The starting design is a nanobody (VHH) of 122 residues, set against a bacteriocin transport accessory protein from Carnobacteriaceae. All structures and binding outcomes here are computed, with no experiment behind them.

Target sequence: MSVSPQEFLQLAESFNEVTPEKAEELLEAGQGSIVFVGRETCPFCCQFIPRLHQVAQDQDLTINFLHSQHPDYLEAISDFREKYEVPTVPALLYSDDSTDGVKSVSDSSMSEADIKSFINL

Starting nanobody: QVQLVESGGGLVQAGGSLRLSCAASGSSFRITETGWYRQAPGKQRELVAVISSGGNTFYADSVEGRSTISSDNAKNTVYLQLSSLKPEDTAVYYCNAEIWLLGGPPLLLEYWGQGTQVTVSS

Predicted structure:
């Protein structure tokens, strides 16, 4: 169920790529925004993205994608990951009015059901 | 300020085994992911195996069943055990790591070692 780096990038094109600043803005608004942190060179991310993509298609969701090593934002990405406790990739972050702030998880083994549960579906 | 140093390469007959080591040294750092890559002459560098700080592992198809990646966190060292070696495993093996620098504002950087030669004779 893993994809190639090229297939990762193709799947990620269906997501809304964001800067670290935009990702933080969306999460702090607390209105049900979903942020995925990852990169095509991480094999765990390549295992995870097909399941995330399937959930997004089935549930008609917007996934905001933060590339974990975008060369223009290395320091800001580092700050983001420290603030939201994102030690490894892939990671999901989510917030809504029920989450009491921003929640995050770094677990490439999440099933589609686990992903839906994490984002309150 | 952080260095990765590979060791354990060498010449081995086909069917043999080697254990490669990747030791990280420096001050005030934490490793989140370590990978082994290899590059044969005239070929592109390819992923061999990865271990995350949470203990998850990944193996490329070409070495699955013939390799084990493991970590000794007390020594900041990751090992790649290769067995049933084949001539096509001949390459320079590099370690790569994602490392948090902890001595100032948080900074996550990618590091590469210098490489260690593995040569498998038929």
């Amino acid at each position: 169920m893993s994809v190639s780096p090229q297939e990762f990038l193709q799947l990620a094109e269906s997501f809304n790529e964001v800067t670290p600043e935009k990702a933080e803005e969306l999460l702090e608004a607390g209105q049900g925004s979903i942020v995925f942190v990852g990169r095509e060179t991480c094999p765990f991310c390549c295992q995870f993205i097909p399941r995330l993509h399937q959930v997004a298609q089935d549930q008609d969701l917007t996934i905001n994608f933060l590339h974990s090593q975008h060369p223009d934002y290395l320091e800001a990405i580092s700050d983001f990951r420290e603030k939201y406790e994102v030690p490894t990739v892939p990671a999901l972050l989510y917030s809504d009015d029920s989450t009491d702030g921003v929640k995050s998880v770094s677990d490439s083994s999440m099933s589609e059901a686990d992903i839906k549960s994490f984002i309150n579906l | 300020q952080v260095q990765l140093v590979e060791s354990g390469g060498g010449l081995v007959q086909a069917g043999g085994s080697l254990r490669l080591s990747c030791a990280a040294s420096g001050s005030s750092f934490r490793i989140t992911e370590t990978g082994w890559y290899r590059q044969a002459p005239g070929k592109q560098r390819e992923l061999v195996a990865v271990i995350s700080s949470g203990g998850n592992t990944f193996y490329a198809d070409s070495v699955e069943g013939r390799s084990t990646i493991s970590s000794d966190n007390a020594k900041n060292t990751v090992y790649l055990q290769l067995s049933s070696l084949k001539p096509e495993d001949t390459a320079v093996y590099y370690c790569n790591a994602e490392i948090w620098l902890l001595g100032g504002p948080p900074l996550l950087l990618e590091y590469w070692g210098q490489g260690t030669q593995v040569t498998v004779s038929s």

Residues are numbered sequentially along each chain, rather than by an antibody scheme. The nanobody's framework residue L47 and its CDR2 residues V50, S52, N56 and F58 gather around the target's helical P43 and F44. E33 in CDR1 and E98 in CDR3 form salt bridges with the target's loop residue R39. Further along CDR3, W100, P106, L107 and L108 lie against the target's helical stretch from E75 to E82.

Every substitution is made in the nanobody, and each design is compared with the parent, the best design so far, which stays in place until another beats it.

True or false: would N56->R boost affinity for the target? Prediction: false; affinity stays about level. In CDR2, N56 rests against the target's F44. Arginine keeps that contact and reaches far enough to hydrogen-bond with the target's S108. The bond brings no clear gain, perhaps because ordering a long, flexible side chain has its own cost.

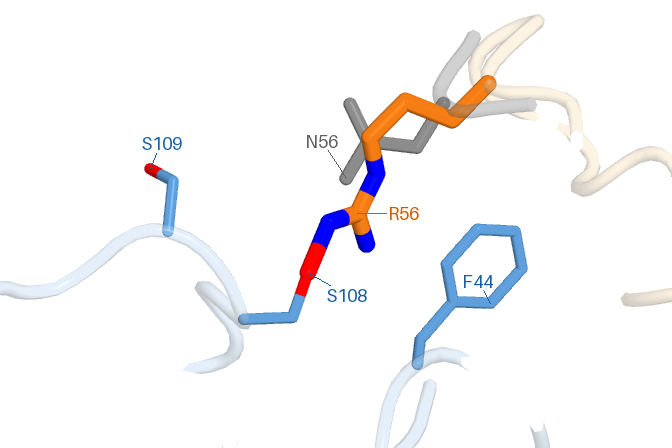
N56->R near the target's F44, S108 and S109, with the old side chain gray, the new one orange and target residues blue. Here and below, any dashes link polar atoms that lie close in one sampled model; the text follows the consensus of the predictions, so the two can differ.

Is E33->L + S53->G + P106->R bad news for binding? Prediction: yes, binding suffers badly. No reliable bound arrangement emerges. Leucine cannot replace E33's salt bridge to the target's R39, glycine removes a CDR2 side chain that grazes the target's T88, and arginine replaces a rigid proline lying on the target's E82. The lost charge pair is a plausible cause, but this design cannot separate the substitutions.

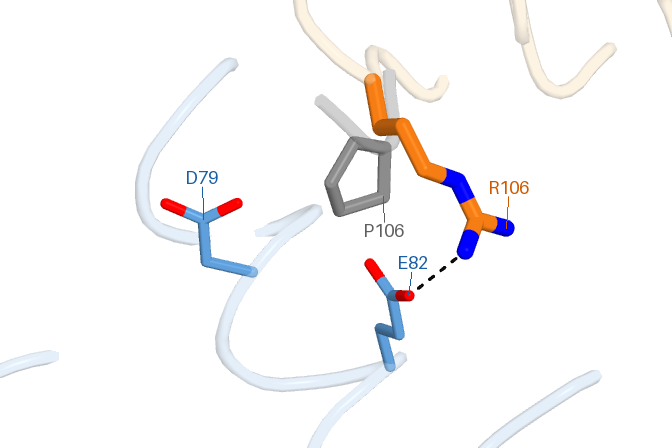
P106->R beside the target's D79 and E82.

How would you characterise the outcome of L108->K? Prediction: essentially unchanged binding. The parent's L108 leans on the target's R81 and hydrogen-bonds through its backbone to the target's S78. Lysine gives up both and only brushes the target's L74. CDR3 rearranges: L107 leaves the target's E75, P106 moves from the target's E82 to L74 and E75, and L109 meets the target's Q69. These new contacts may offset the losses.

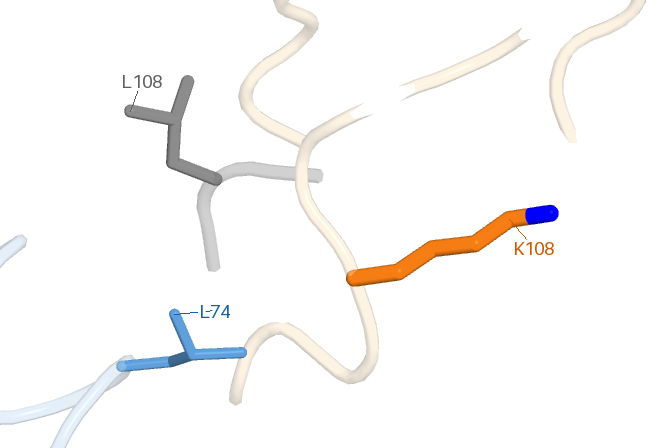
L108->K near the target's L74, with the old binder laid onto the new pose.

Would swapping the parent for the L108->Y design improve binding? Prediction: no, it is a setback. Tyrosine keeps the contacts with the target's S78 and R81, adding a hydrogen bond to its E82 and a backbone bond to its Q69. Elsewhere, however, the nanobody's F58 leaves the target's P43 and F44 for S2 and Q47, and W100 loses the target's S78. The local gains seem to cost more valuable hydrophobic packing.

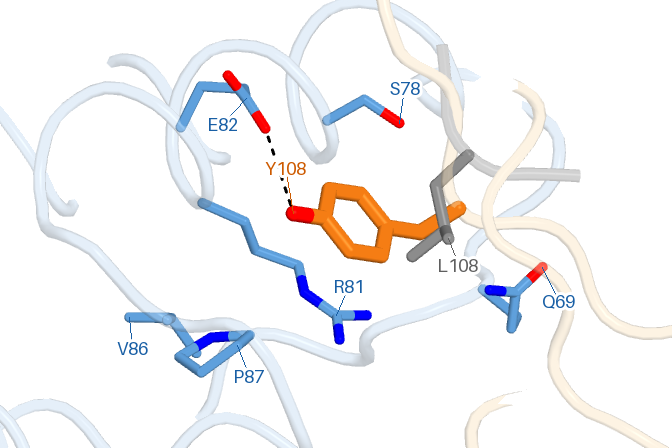
L108->Y among the target's Q69, S78, R81 and E82.

True or false: would E33->Y raise affinity? Prediction: false; affinity falls steeply. Tyrosine puts a bulky, neutral ring where the CDR1 glutamate pairs with the target's R39, and the model no longer places the nanobody with confidence. Lost charge, crowding or both could be responsible.

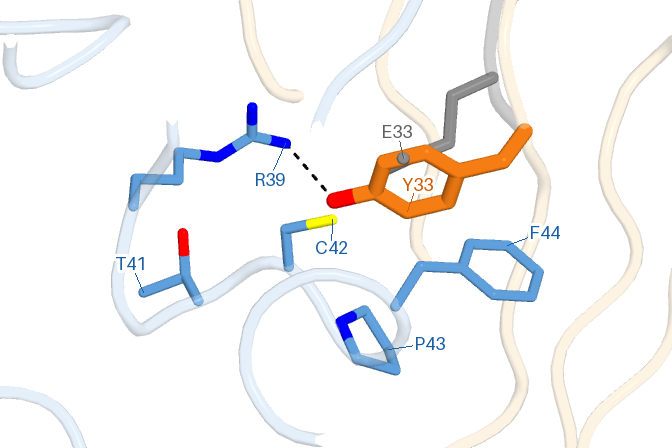
E33->Y near the target's R39, P43 and F44.

Does V50->S + L107->P + L108->V spell trouble for binding? Prediction: yes, binding weakens. S50 still touches the target's P43 and F44, though serine offers less nonpolar surface. P107 gives up leucine's packing on the target's E75 and just skims S78, while V108 retains the target's S78 and R81 and adds a backbone bond to Q69. As with L108->Y, the nanobody's F58 slips off the target's P43 and F44, and here N56 loses its contact too. That shift may explain the decline, though no single substitution can be blamed.

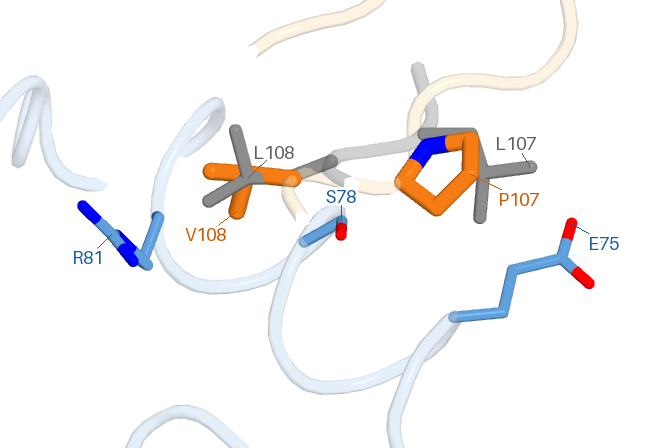
L107->P and L108->V alongside the target's E75, S78 and R81.

What is the binding outcome of S52->W? Prediction: severely impaired binding. The small CDR2 serine sits directly against the target's F44. Tryptophan might seem a natural partner for that aromatic ring, yet no dependable complex results. There is probably too little room for it.

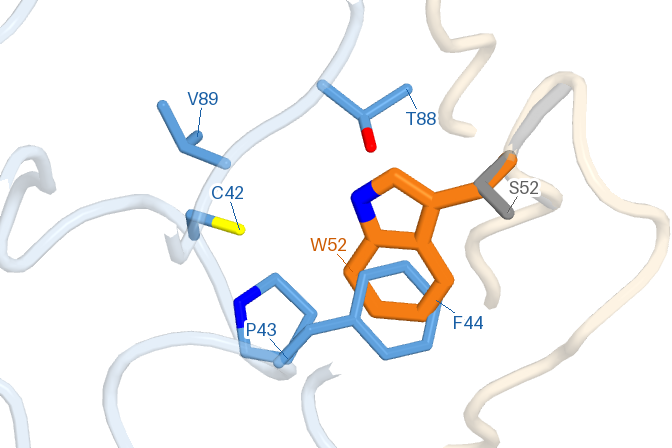
S52->W near the target's P43, F44 and T88, with the variant laid onto the earlier design's pose.

Would trading the parent for the N56->V design strengthen binding? Prediction: no, it is a major setback. Asparagine's contact with the target's F44 gives way to an uncertain placement of the whole nanobody. Since the larger arginine is tolerated, size alone is an unlikely reason. This position may prefer a polar side chain, or valine's branching close to the backbone may strain CDR2.

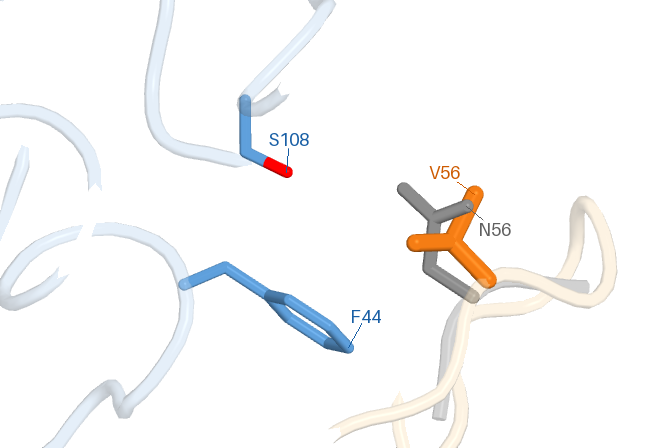
N56->V beside the target's F44 and S108.

True or false: would T32->W + E33->W + P106->N increase affinity? Prediction: false; affinity drops sharply. The parent's T32 lightly touches the target's loop at P87 and T88, E33 pairs with the target's R39, and P106 rests on the target's E82. With adjacent tryptophans in CDR1 and a more flexible CDR3, the design has no credible docked position. Removing E33 again is suspect, though the other changes may contribute.

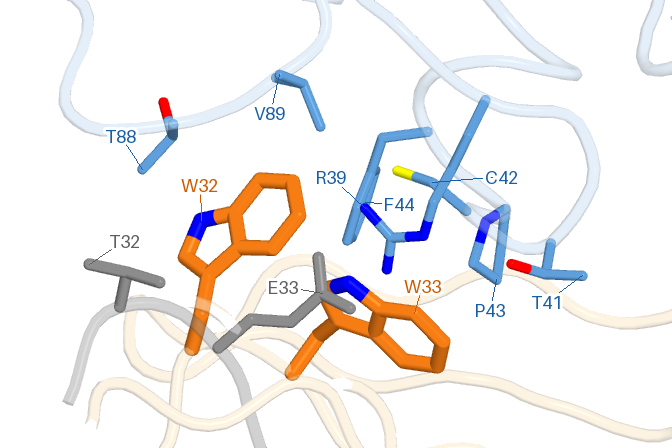
T32->W and E33->W near the target's R39, F44 and T88.

Is T57->M + W100->Y + P106->N bad news for binding? Prediction: yes, binding suffers heavily. In the parent, CDR2's T57 hardly reaches the target's F44, whereas W100 lies on the target's S78 and R81, and P106 on its E82. The new design cannot be placed reliably even with E33 intact. Tyrosine may cover less surface than tryptophan, but its effect is not isolated.

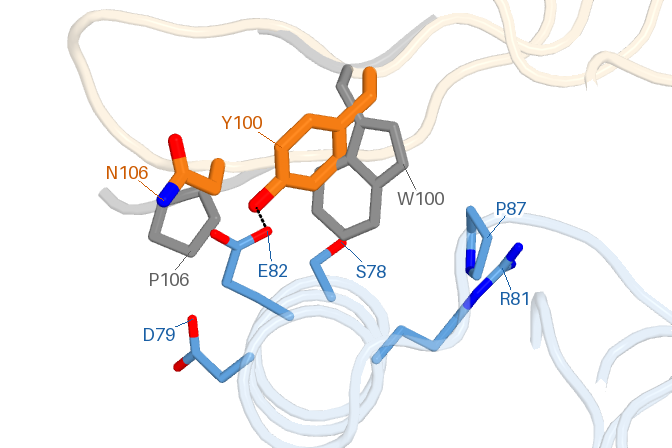
W100->Y and P106->N near the target's S78, R81 and E82.

How does binding respond to E33->T? Prediction: it is greatly impaired. Threonine is small and polar, so crowding is unlikely, yet the bound position is as uncertain as with tyrosine. Neither residue can form a salt bridge with the target's R39, which points to the negative charge as the important feature.

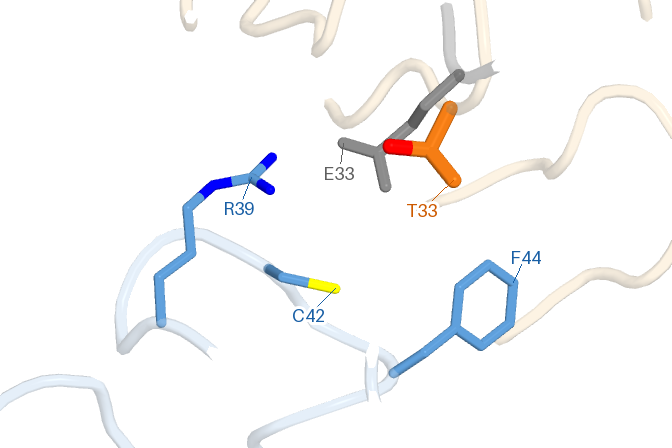
E33->T near the target's R39, C42 and F44.

Would replacing the parent with the P106->T design improve binding? Prediction: no, it is a lateral change. Threonine preserves proline's packing against the target's E82 and adds a hydrogen bond to it. Proline is evidently dispensable here, and the new bond may do little more than replace one made with water.

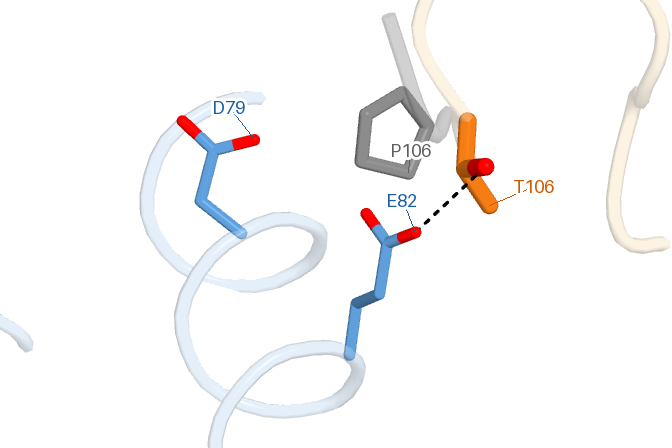
P106->T beside the target's D79 and E82.

True or false: would P105->R boost affinity? Prediction: true, affinity goes up. This CDR3 proline has no lasting contact with the target. Arginine forms salt bridges with the target's E75 and D79, which sit about a helical turn apart on the same face. The gain likely comes from matching that acidic patch without sacrificing an existing contact. This design becomes the parent.

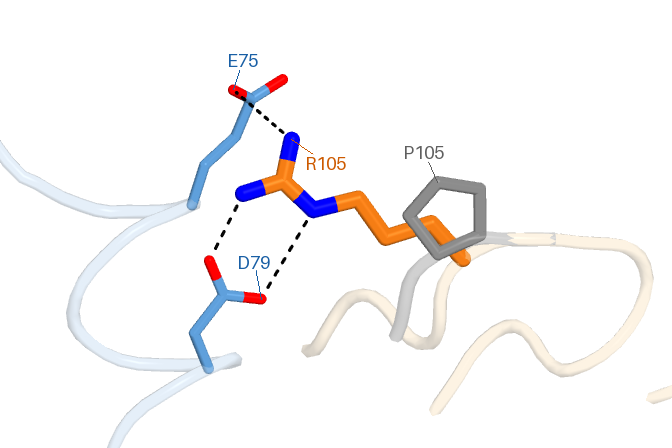
P105->R with the target's E75 and D79.

Does V50->L + T57->V + R105->G mean trouble for binding? Prediction: yes, binding is much weaker. L50 still lies against the target's P43 and F44, and V57 stays at the fringe of that F44, as threonine does. Glycine, however, erases the salt bridges to the target's E75 and D79. That is the clearest loss, although the CDR2 substitutions may add to it.

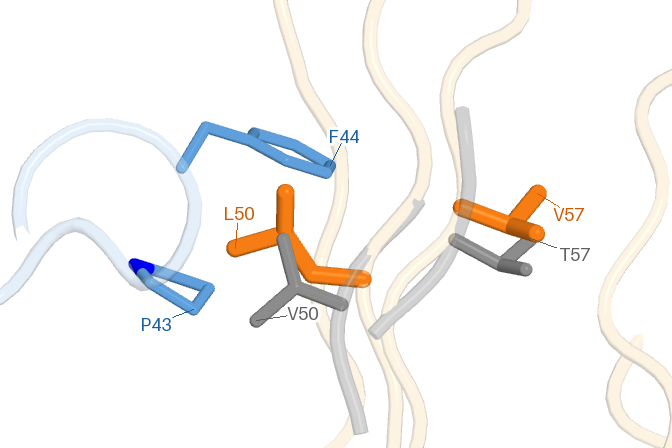
V50->L and T57->V beside the target's P43 and F44.

How would you describe the outcome of E33->W? Prediction: strongly impaired binding. Tryptophan, now tried alone, removes the salt bridge to the target's R39 and leaves no convincing complex. Even with R105 in CDR3, the nanobody appears to depend on this CDR1 charge pair.

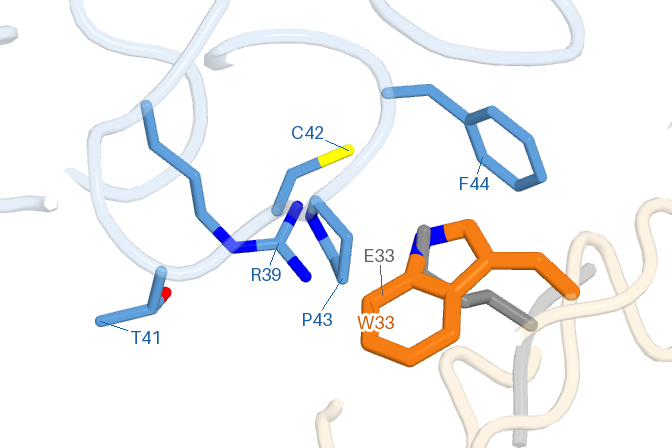
E33->W near the target's R39, P43 and F44.

Would exchanging the parent for V50->T + W100->H + L107->A improve binding? Prediction: no, it is a large setback. Threonine adds polarity against the target's P43 and F44, histidine shrinks the ring lying on the target's S78, R81 and E82, and alanine shortens the side chain on its E75. The model finds no trustworthy fit. Each substitution removes nonpolar surface, but their separate shares are unknown.

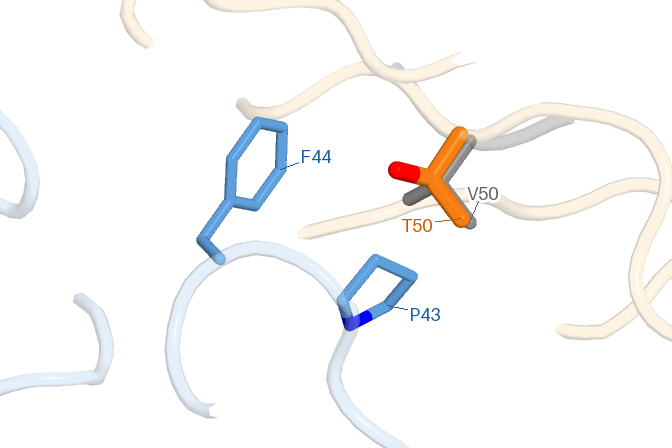
V50->T beside the target's P43 and F44.

True or false: would P106->V + L108->V + E110->I raise affinity? Prediction: true, affinity rises greatly. V106 keeps the contact with the target's E82, and I110 the one with its Q69. V108 retains the backbone bond to the target's S78 and packs there instead of on R81. The nanobody's W100 leaves the target's S78 and gains V86 and P87, while R105 now also packs on the target's E75. E98 loses its hydrogen bond to the target's Q69.

Better nonpolar seating for W100 may explain the gain, as may removing a negative charge near an acidic helix. Credit belongs to the combination, since L108->V also appears in an earlier, weaker design. All three substitutions pass into the new parent.

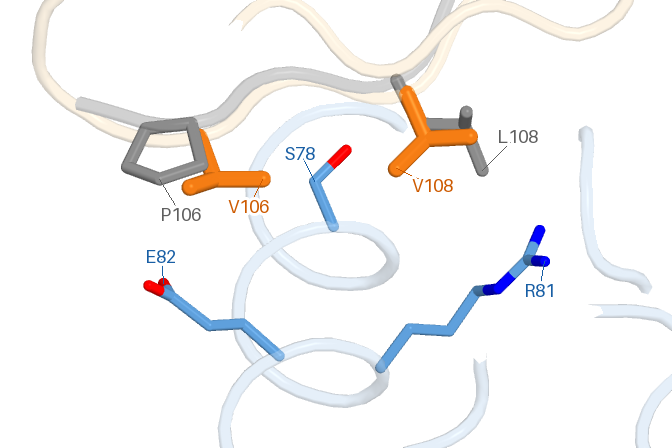
P106->V and L108->V alongside the target's S78, R81 and E82.

Is L109->I bad news for binding? Prediction: no, it is neutral news. Leucine only grazes the target's Q69 and L74, and isoleucine only its Q69. The nanobody's L107 picks up the target's L74, and I110 its R39, without a clear benefit. A conservative change at the interface's edge seems to matter little, and the parent stays.

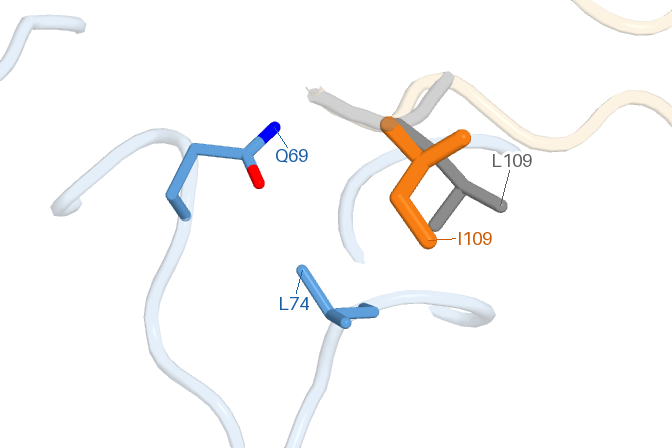
L109->I near the target's Q69 and L74.

The best design overall carries P105->R + P106->V + L108->V + E110->I, all in CDR3. It is predicted to bind far better than the start, with a confidently modelled interface.

Final nanobody: QVQLVESGGGLVQAGGSLRLSCAASGSSFRITETGWYRQAPGKQRELVAVISSGGNTFYADSVEGRSTISSDNAKNTVYLQLSSLKPEDTAVYYCNAEIWLLGGRVLVLIYWGQGTQVTVSS

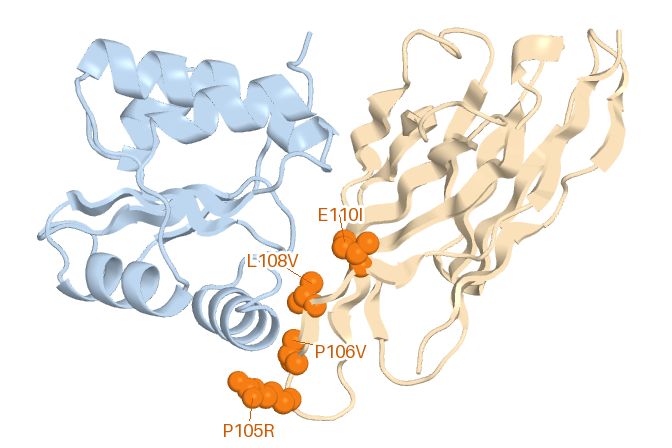
The whole final complex, with the target pale blue, the nanobody pale orange and side chains that differ from the start as orange spheres.

The predictions favor a binder that complements the target's charges. Keep E33 opposite the target's R39, along with E98, which pairs with the target's R39 and R81 in the final model. Offer arginine at 105 to the target's E75 and D79.

Around the target's P43 and F44, they favor retaining the nonpolar L47, V50 and F58, a small residue at 52, and asparagine or arginine at 56. In CDR3, the preferred arrangement seats W100 on the target's R81, V86 and P87, with V106, L107, V108 and I110 against its E82, E75, S78 and Q69 respectively, although these residues' individual contributions remain uncertain.

The predictions argue against neutral residues at 33, tryptophan at 52, valine at 56, and changes that pull F58 off the target's P43 and F44. An added hydrogen bond alone is no assurance of better predicted binding.